Mutating a minibinder against PraB

The starting design was a helical minibinder of 69 residues, modelled against PraB, the alkane oxidation protein activator from Pseudomonas. The target sequence may represent one domain of that protein.

Target: MKSLKTFGCVTLFALCGGAISTASAATIAPAGSAFTTAGTITIKSPLSFNMPVTCNFAMAGSVASDGSVAAITSAVFSGSNPICSIPVASNFVWRLKLTGSGPDVFPGTLGALKLKVGSDCSSSPVNISVIWKNSTNTLSITSPQTVGACTITGLTASPSPAFTVSP

Starting design: GVYKVFKFLENLVDQGNLSDDIKKNAKEGLEIYKKVNAEKYGSDDSAGYMSEEDYEYYMDLIKKLYKAQ

A model of the two together, with the target as the first chain:
């Protein structure tokens, strides 16, 4: 009779493999909620001669039922700059994951991002680094984010209903 | 024709003293716009036309390239 629970060894391997990273993951509230965002995005692309173009930028999605991720299902561009009618977002769902202890600032990633600005910015989806601030209800970037041939030099996105992020 | 507007803009980029990298980037951008324009209008004759708004935008971009030097 093999009373040794080999499952304990498997569980130990999982723990040794860094399964205890949940302390760095942050929780997004309200969980299970649909949301939209308002904000702006500034992109340098070949289409604009590598000069910055700022467009209105609106996303839609839902927060997972456990608050672990915000799943983005659409993103649209608008604005008075003629270029703003050209960008197309794809490869949904994009995944917003936040980390850190806050209480105000939570770093994270916006993953699976794919953009076309007349031509594909990148050959495959990319992750970009983002910062969330509870006090302003705003997702943003702190430095330029490379997306292949394009660069995102500015981003703000403020969800409705507002998010509250906690460690 | 339609290709004359694109050729005119390309010549404005090439004629000046812009650096090789800036010329390359600007000409790439014009080629991408030409492709976008062709997809939008669905013919070679339409592909060479810019709207007045788009033409003014690219003229302004080219002017900004020369001012930045």
């Amino acid at each position: 009779m093999k009373s040794l629970k080999t499952f304990g060894c498997v569980t130990l391997f999982a723990l040794c493999g860094g399964a205890i990273s949940t302390a760095s993951a942050a929780t997004i509230a309200p969980a299970g909620s649909a949301f939209t965002t308002a904000g702006t995005i500034t992109i340098k692309s070949p289409l604009s001669f590598n000069m910055p173009v700022t467009c209105n930028f609106a996303m839609a999605g839902s927060v997972a039922s456990d608050g672990s991720v915000a799943a983005i299902t659409s993103a649209v561009f608008s604005g008075s700059n003629p270029i703003c009618s050209i960008p197309v977002a794809s490869n949904f769902v994009w995944r917003l994951k936040l980390t850190g202890s806050g209480p105000d600032v939570f770093p994270g990633t916006l993953g699976a991002l794919k953009l076309k600005v007349g031509s594909d910015c990148s050959s495959s989806p990319v992750n970009i680094s983002v910062i969330w601030k509870n006090s302003t209800n705003t997702l943003s970037i702190t430095s330029p984010q490379t997306v292949g041939a394009c660069t995102i030099t500015g981003l703000t996105a403020s969800p409705s209903p507002a998010f509250t992020v906690s460690p | 024709g339609v290709y004359k507007v694109f050729k005119f803009l390309e010549n404005l980029v090439d004629q000046g003293n812009l650096s090789d990298d800036i010329k390359k980037n600007a000409k790439e951008g014009l080629e991408i716009y030409k492709k976008v324009n062709a997809e939008k209008y669905g013919s070679d004759d339409s592909a060479g036309y810019m709207s007045e708004e788009d033409y003014e935008y690219y003229m302004d971009l080219i002017k900004k390239l020369y001012k930045a030097q």

All structures and binding outcomes here came from computation, and none was measured in an experiment.

The binder met the target with its second and third helices. On helix 2, A26 and L30 lay against target F49, E28 against target P46, and Y33 against target L47. Binder I32 bridged target P46, L47, G118 and S119, while binder V36 reached target I86 and G118. On helix 3, E53 rested on target P82 and Y57 covered target N81, P82 and I83. Binder Y58 hydrogen-bonded to the backbone of target L47 and also met target F49. Further along, binder L61 sat on target S48, F49 and M51, binder K64 on target M51, and binder L65 on target F49 and M51.

A script chose the mutations. Each mutant was built from and compared with the incumbent, the best design up to that point, which at first was the starting design.

Mutant 1. With K63Y, the binder was predicted to bind less strongly. Position 63 lay on helix 3, and neither lysine nor tyrosine made a lasting contact with the target there. Trading a flexible, charged side chain for an aromatic one may have affected the helix or the overall charge, but the contacts offered no explanation. The mutation was dropped.

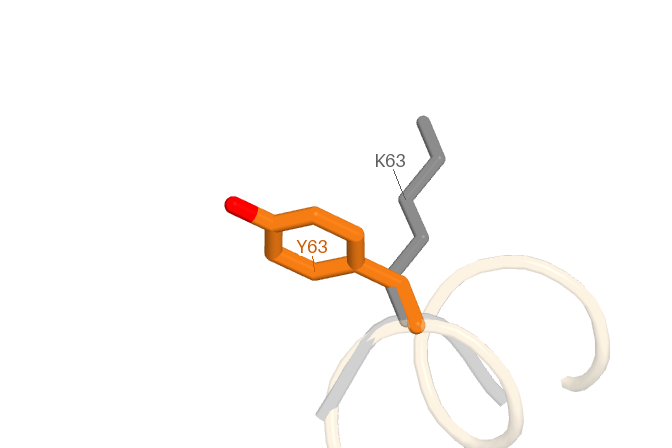
Binder mutation K63Y, with the old side chain in gray and the new in orange; target residues, blue in these close-ups, are too distant to appear here. In every panel, a dashed line is a polar contact in that particular model; the description keeps to bonds found in a majority of the models.

Mutant 2. Modelling indicated that G29A greatly weakened the interface. Binder G29, on helix 2, had only grazed target P46, L47 and F49, and with alanine in its place the complex could not be modelled reliably. Since the mutation added just a methyl group, the likely reading was that the helix approached this target loop too closely to leave room for a side chain. Glycine stayed.

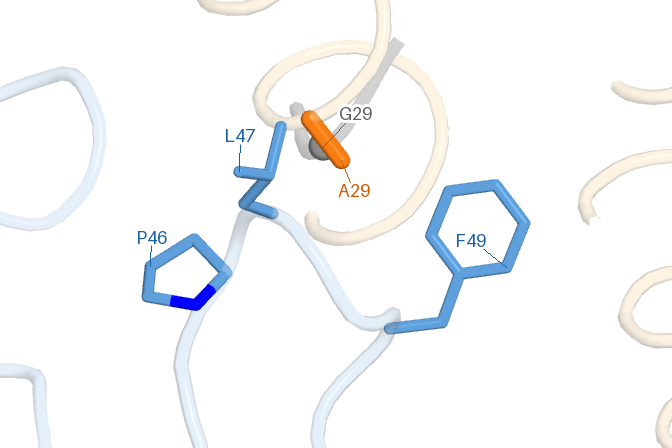
G29A on the binder, beside target P46, L47 and F49.

Mutant 3. In the D45T variant, predicted recognition of the target was much poorer. The residue sat in the binder loop between helices 2 and 3, without a persistent target contact before or after. Aspartate often stabilizes turns through local hydrogen bonds, so an effect on the loop was conceivable, though nothing at the interface accounted for the loss. The incumbent was unchanged.

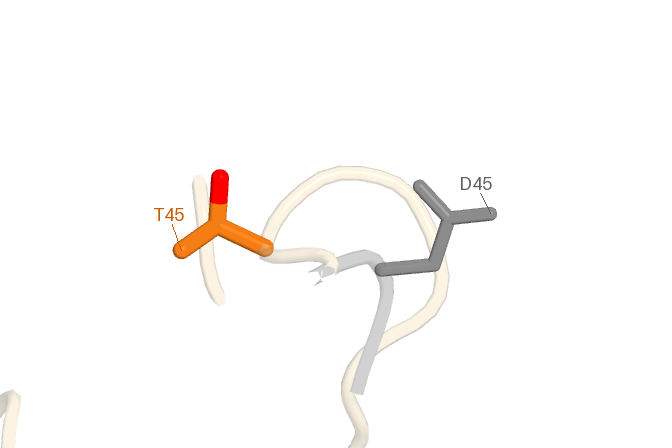
D45T on the binder, with no target residue near enough to draw.

Mutant 4. Given E28D and L61E together, the binder was expected to bind far less strongly. Binder E28 had lain against target P46, and binder L61 against target S48, F49 and M51. The mutant had no dependable placement on the target. Aspartate shortened the reach from helix 2, while glutamate put a charge on helix 3 against a largely nonpolar patch, where shedding its water would be costly. Either could have done harm, and both were discarded.

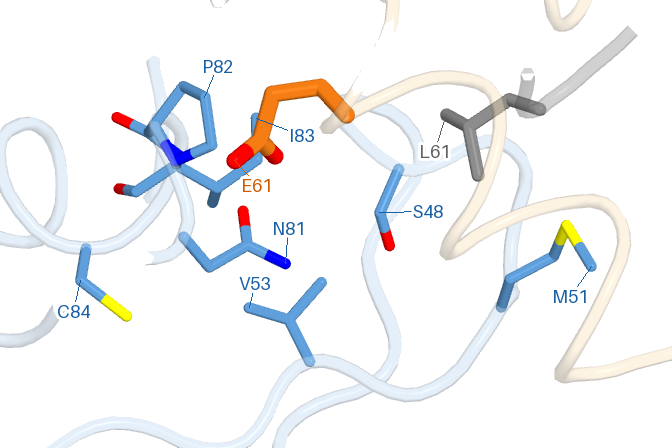
L61E, with the variant laid onto the earlier design's pose, near target S48, M51, V53, N81, P82, I83 and C84.

Mutant 5. The calculation had G29P with Y57M weakening the interface severely. No credible bound arrangement emerged. Proline added bulk where binder G29 had skimmed target P46, L47 and F49, and it removed a backbone hydrogen-bond donor from helix 2. Methionine replaced the flat ring that binder Y57 had laid across target N81, P82 and I83. Because G29A alone had been so damaging, the proline could plausibly have sufficed, which left the methionine's effect unknown. Neither was kept.

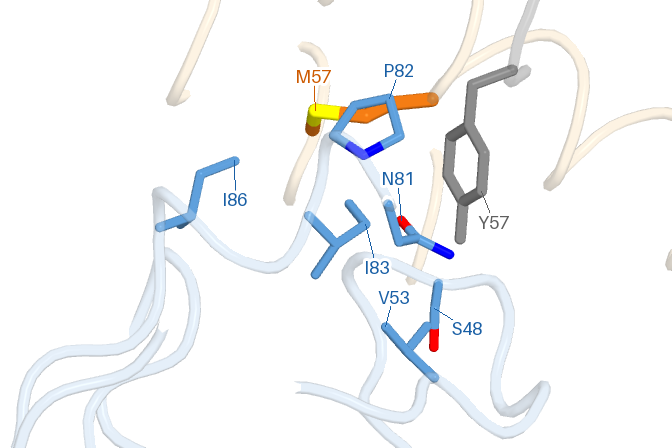
Y57M, with the variant superposed on the earlier design's pose, among target S48, V53, N81, P82, I83 and I86.

Mutant 6. For the variant carrying Y33V and L61Y, computed recognition was far poorer. Binder Y33 had rested on target L47, which a short, branched valine might struggle to reach. At binder position 61, a longer, rigid tyrosine had to fit where leucine had nestled against target S48, F49 and M51. The binding geometry became uncertain, so neither a gap at one site nor crowding at the other could be confirmed. The incumbent stood.

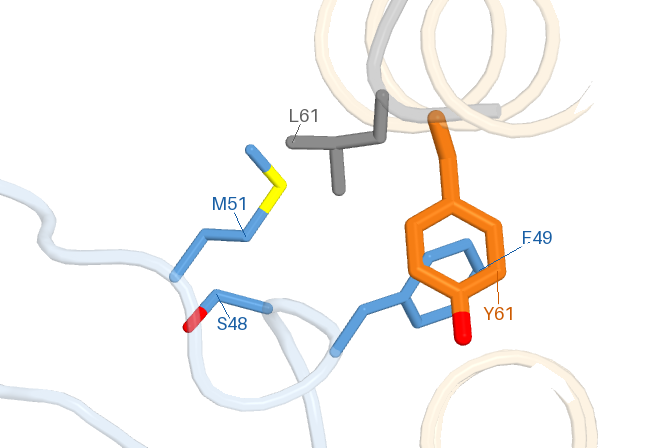
L61Y, with the variant placed in the earlier design's pose, next to target S48, F49 and M51.

Mutant 7. Introducing L30I and I62V gave a binder predicted to hold the target less strongly. Isoleucine at binder position 30 still lay against target F49, as leucine had, and valine at position 62 brushed the same ring as lightly as isoleucine had. The contact partners therefore did not explain the decline. Branching nearer the backbone at 30 or losing a carbon at 62 might have loosened the fit around the ring or within the binder. The pair was set aside.

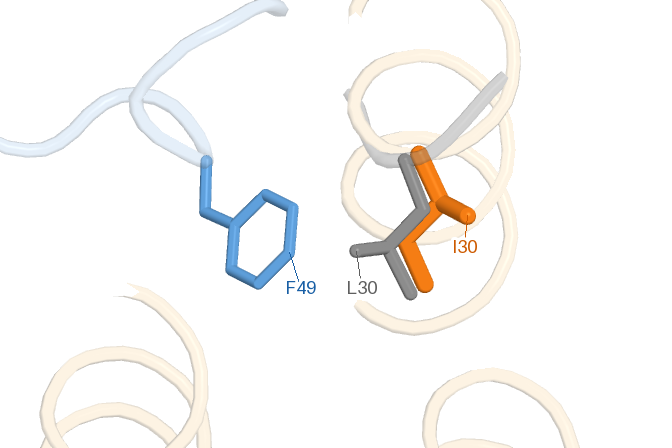
L30I on the binder, beside target F49.

Mutant 8. According to the model, A26P with G29R weakened the interface drastically. Binder A26 had sat against target F49, about a turn from where G29 approached target P46, L47 and F49. The mutant could not be positioned with any certainty. Proline probably strained helix 2, and arginine was a very large residue for a site that had not accommodated alanine. Their separate effects were unresolved, and neither went forward.

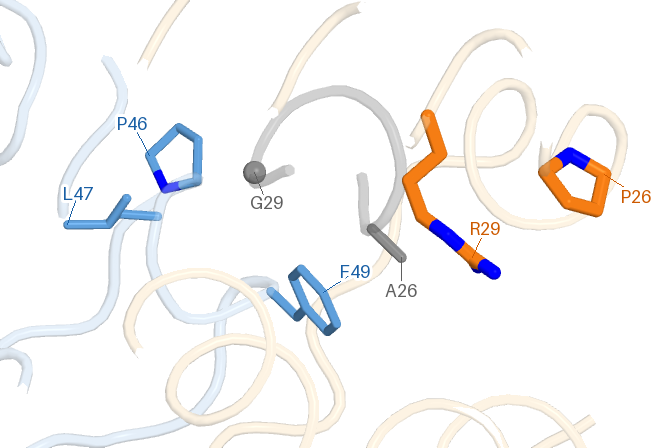
A26P and G29R, with the variant overlaid on the earlier design's pose, facing target P46, L47 and F49.

Mutant 9. In the variant combining K35E and E53A, predicted recognition was better. Binder position 35, on helix 2, had no lasting target contact as either lysine or glutamate. On helix 3, E53 had lain against target P82, which alanine now only brushed. The gain thus came without any new contact. Removing a carboxylate from beside the proline ring, favoring the helix with alanine, or redistributing surface charge might each have helped, but neither mutation could be credited alone. This mutant became the incumbent, and both mutations were carried forward.

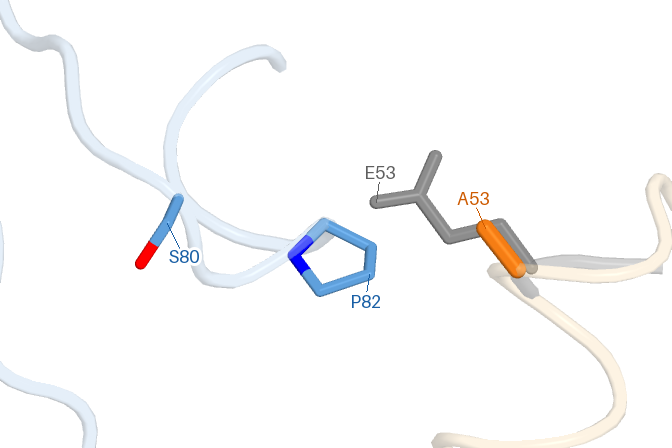
E53A on the binder, near target S80 and P82.

Mutant 10. With Y57W added, the binder was expected to bind less strongly. Tryptophan kept the tyrosine's contacts with target N81, P82 and I83, extended to target S48 and V53, and formed a hydrogen bond to target N81. Elsewhere, binder Y33 picked up target I86 and binder Y58 picked up target I83. These additions did not explain the outcome. The larger ring may have fitted only with some strain, and a more extensive interface was evidently no guarantee of a better prediction. Tyrosine was retained.

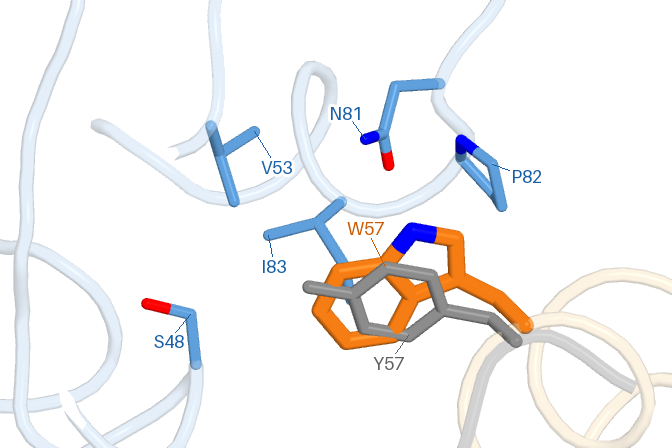
Y57W on the binder, surrounded by target S48, V53, N81, P82 and I83.

Mutant 11. Modelling showed G29S with L61Y weakening the interface sharply. No trustworthy complex was obtained. Serine placed a small polar side chain where binder G29 had just cleared target P46, L47 and F49, and tyrosine again displaced the leucine lying on target S48, F49 and M51. The result fitted a shortage of room at position 29. L61Y had once more arrived with another mutation, so its own cost remained unknown. Both were rejected.

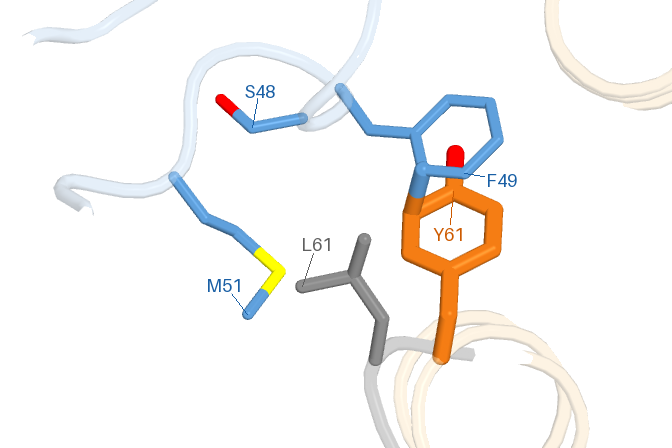
L61Y on the binder, alongside target S48, F49 and M51.

Mutant 12. In the K64Y variant, computed recognition was much poorer. Binder K64, late in helix 3, had leaned on target M51, and with tyrosine there the binder had no convincing position on the target. Lysine can lay its methylene chain against a methionine while keeping its charge in water. A rigid ring may have been unable to adapt in that way, although aromatics often pair well with methionine. Lysine stayed.

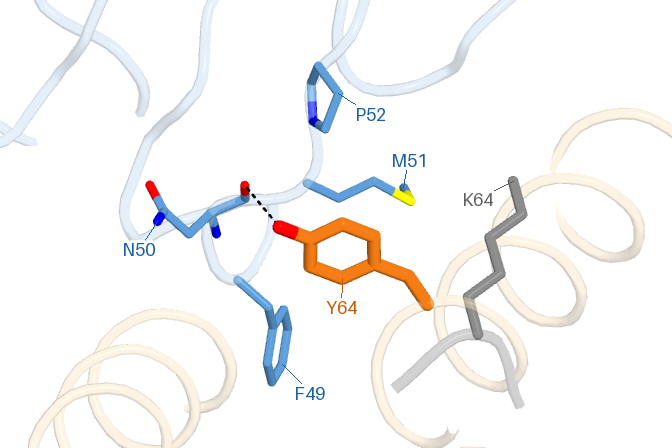
K64Y on the binder, near target F49, N50, M51 and P52.

Mutant 13. When given D54V, the binder was predicted to bind more strongly. Binder D54, on helix 3, had made only glancing contact with target P82, whereas valine settled against it. A compact nonpolar side chain plausibly suited the proline ring better than a carboxylate that needed to stay hydrated. Binder Y33 also gained contact with target I86, and binder E39 formed a salt bridge with target K116, suggesting a small shift in how the binder sat. The gain belonged to this single mutation, whether direct or indirect, and the mutant became the incumbent.

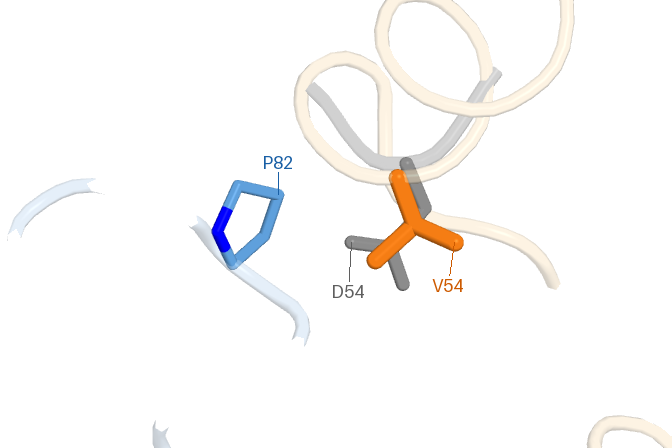
D54V on the binder, next to target P82.

Mutant 14. The calculation indicated that L30N greatly weakened the interface. Binder L30 had lain against target F49, and the asparagine mutant yielded no reliable bound structure. A polar amide was probably a poor partner for the phenyl ring, and asparagine also favors helices less than leucine does. The milder loss in the mutant containing L30I was consistent with a need for nonpolar bulk here. Leucine was kept.

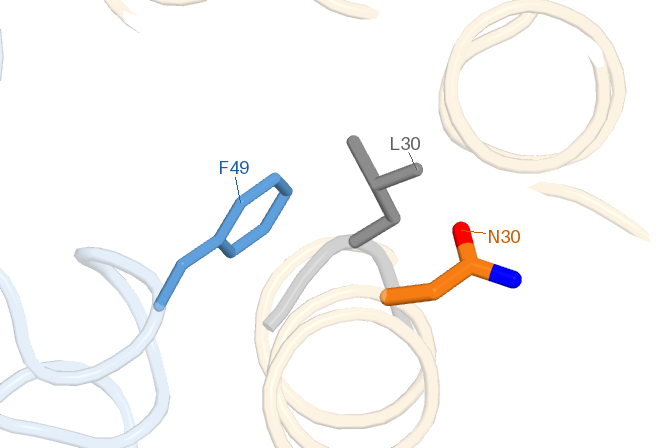
L30N on the binder, facing target F49.

Mutant 15. In the N11D variant, predicted recognition was essentially intact. The position lay on binder helix 1, and neither residue engaged the target in a sustained way. Exchanging an amide for a similarly sized carboxylate seemed to be tolerated there. With no clear advantage, it was not adopted.

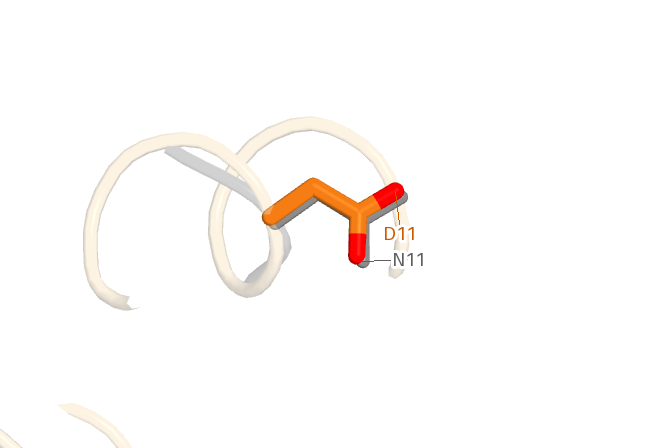
N11D on the binder, with no target residue within drawing range.

Mutant 16. With V36Y and A53E, the binder was expected to bind about as strongly as the incumbent. Tyrosine on helix 2 met target I86 and G118, just as valine had. The restored glutamate on helix 3 lay against target P82, as alanine did in the incumbent. Both sites appeared to have room for larger residues, although opposing effects could have cancelled, so the role of E53A in mutant 9 remained open. The incumbent was retained.

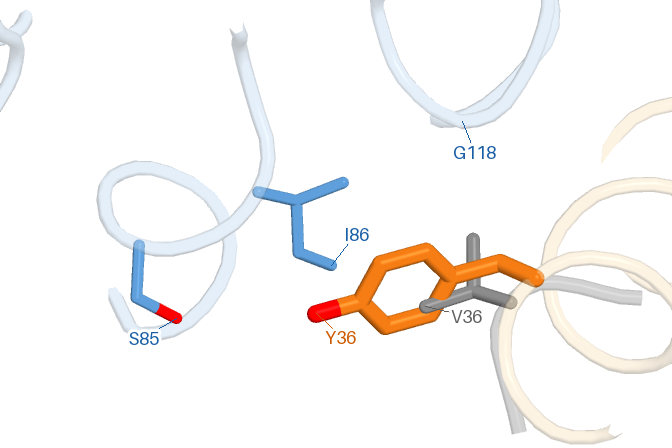
V36Y on the binder, near target S85, I86 and G118.

The best design overall was mutant 13, carrying K35E, E53A and D54V. It was predicted to bind far better than the starting design, and its interface was modelled with confidence.

Final design: GVYKVFKFLENLVDQGNLSDDIKKNAKEGLEIYKEVNAEKYGSDDSAGYMSEAVYEYYMDLIKKLYKAQ

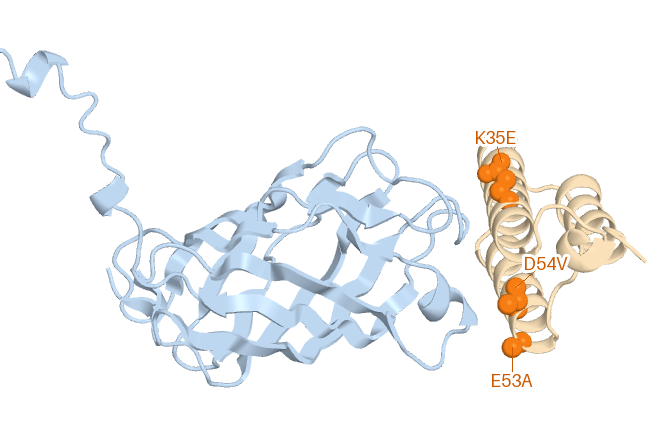
The whole final complex, with the target in pale blue, the binder in pale orange and the side chains that differ from the start as orange spheres.

Taken together, the predictions favored a close, mostly nonpolar fit around the target loop from P46 to M51. Target F49 was its center, surrounded by binder A26, L30, Y58, L61 and L65, with Y58 also bonding to the backbone of target L47. Single mutations supported glycine at binder position 29, leucine over a polar amide at 30, and flexible lysine over tyrosine at 64, beside target M51. Leucine remained the safest choice at 61, although its replacements were only tried in pairs. Binder E28, I32 and Y33 covered target P46 and L47, but their individual requirements were not established.

At the target patch from N81 to I86, the predictions favored compact, nonpolar valine at binder position 54 and tyrosine over tryptophan at 57. Positions 36 and 53 looked more permissive, and the best design added a salt bridge from binder E39 to target K116. The changes to avoid were any side chain at binder position 29, polar residues against target F49 and, on less direct evidence, prolines in helix 2. The predictions also favored keeping binder D45 and K63, even though neither had a lasting contact with the target.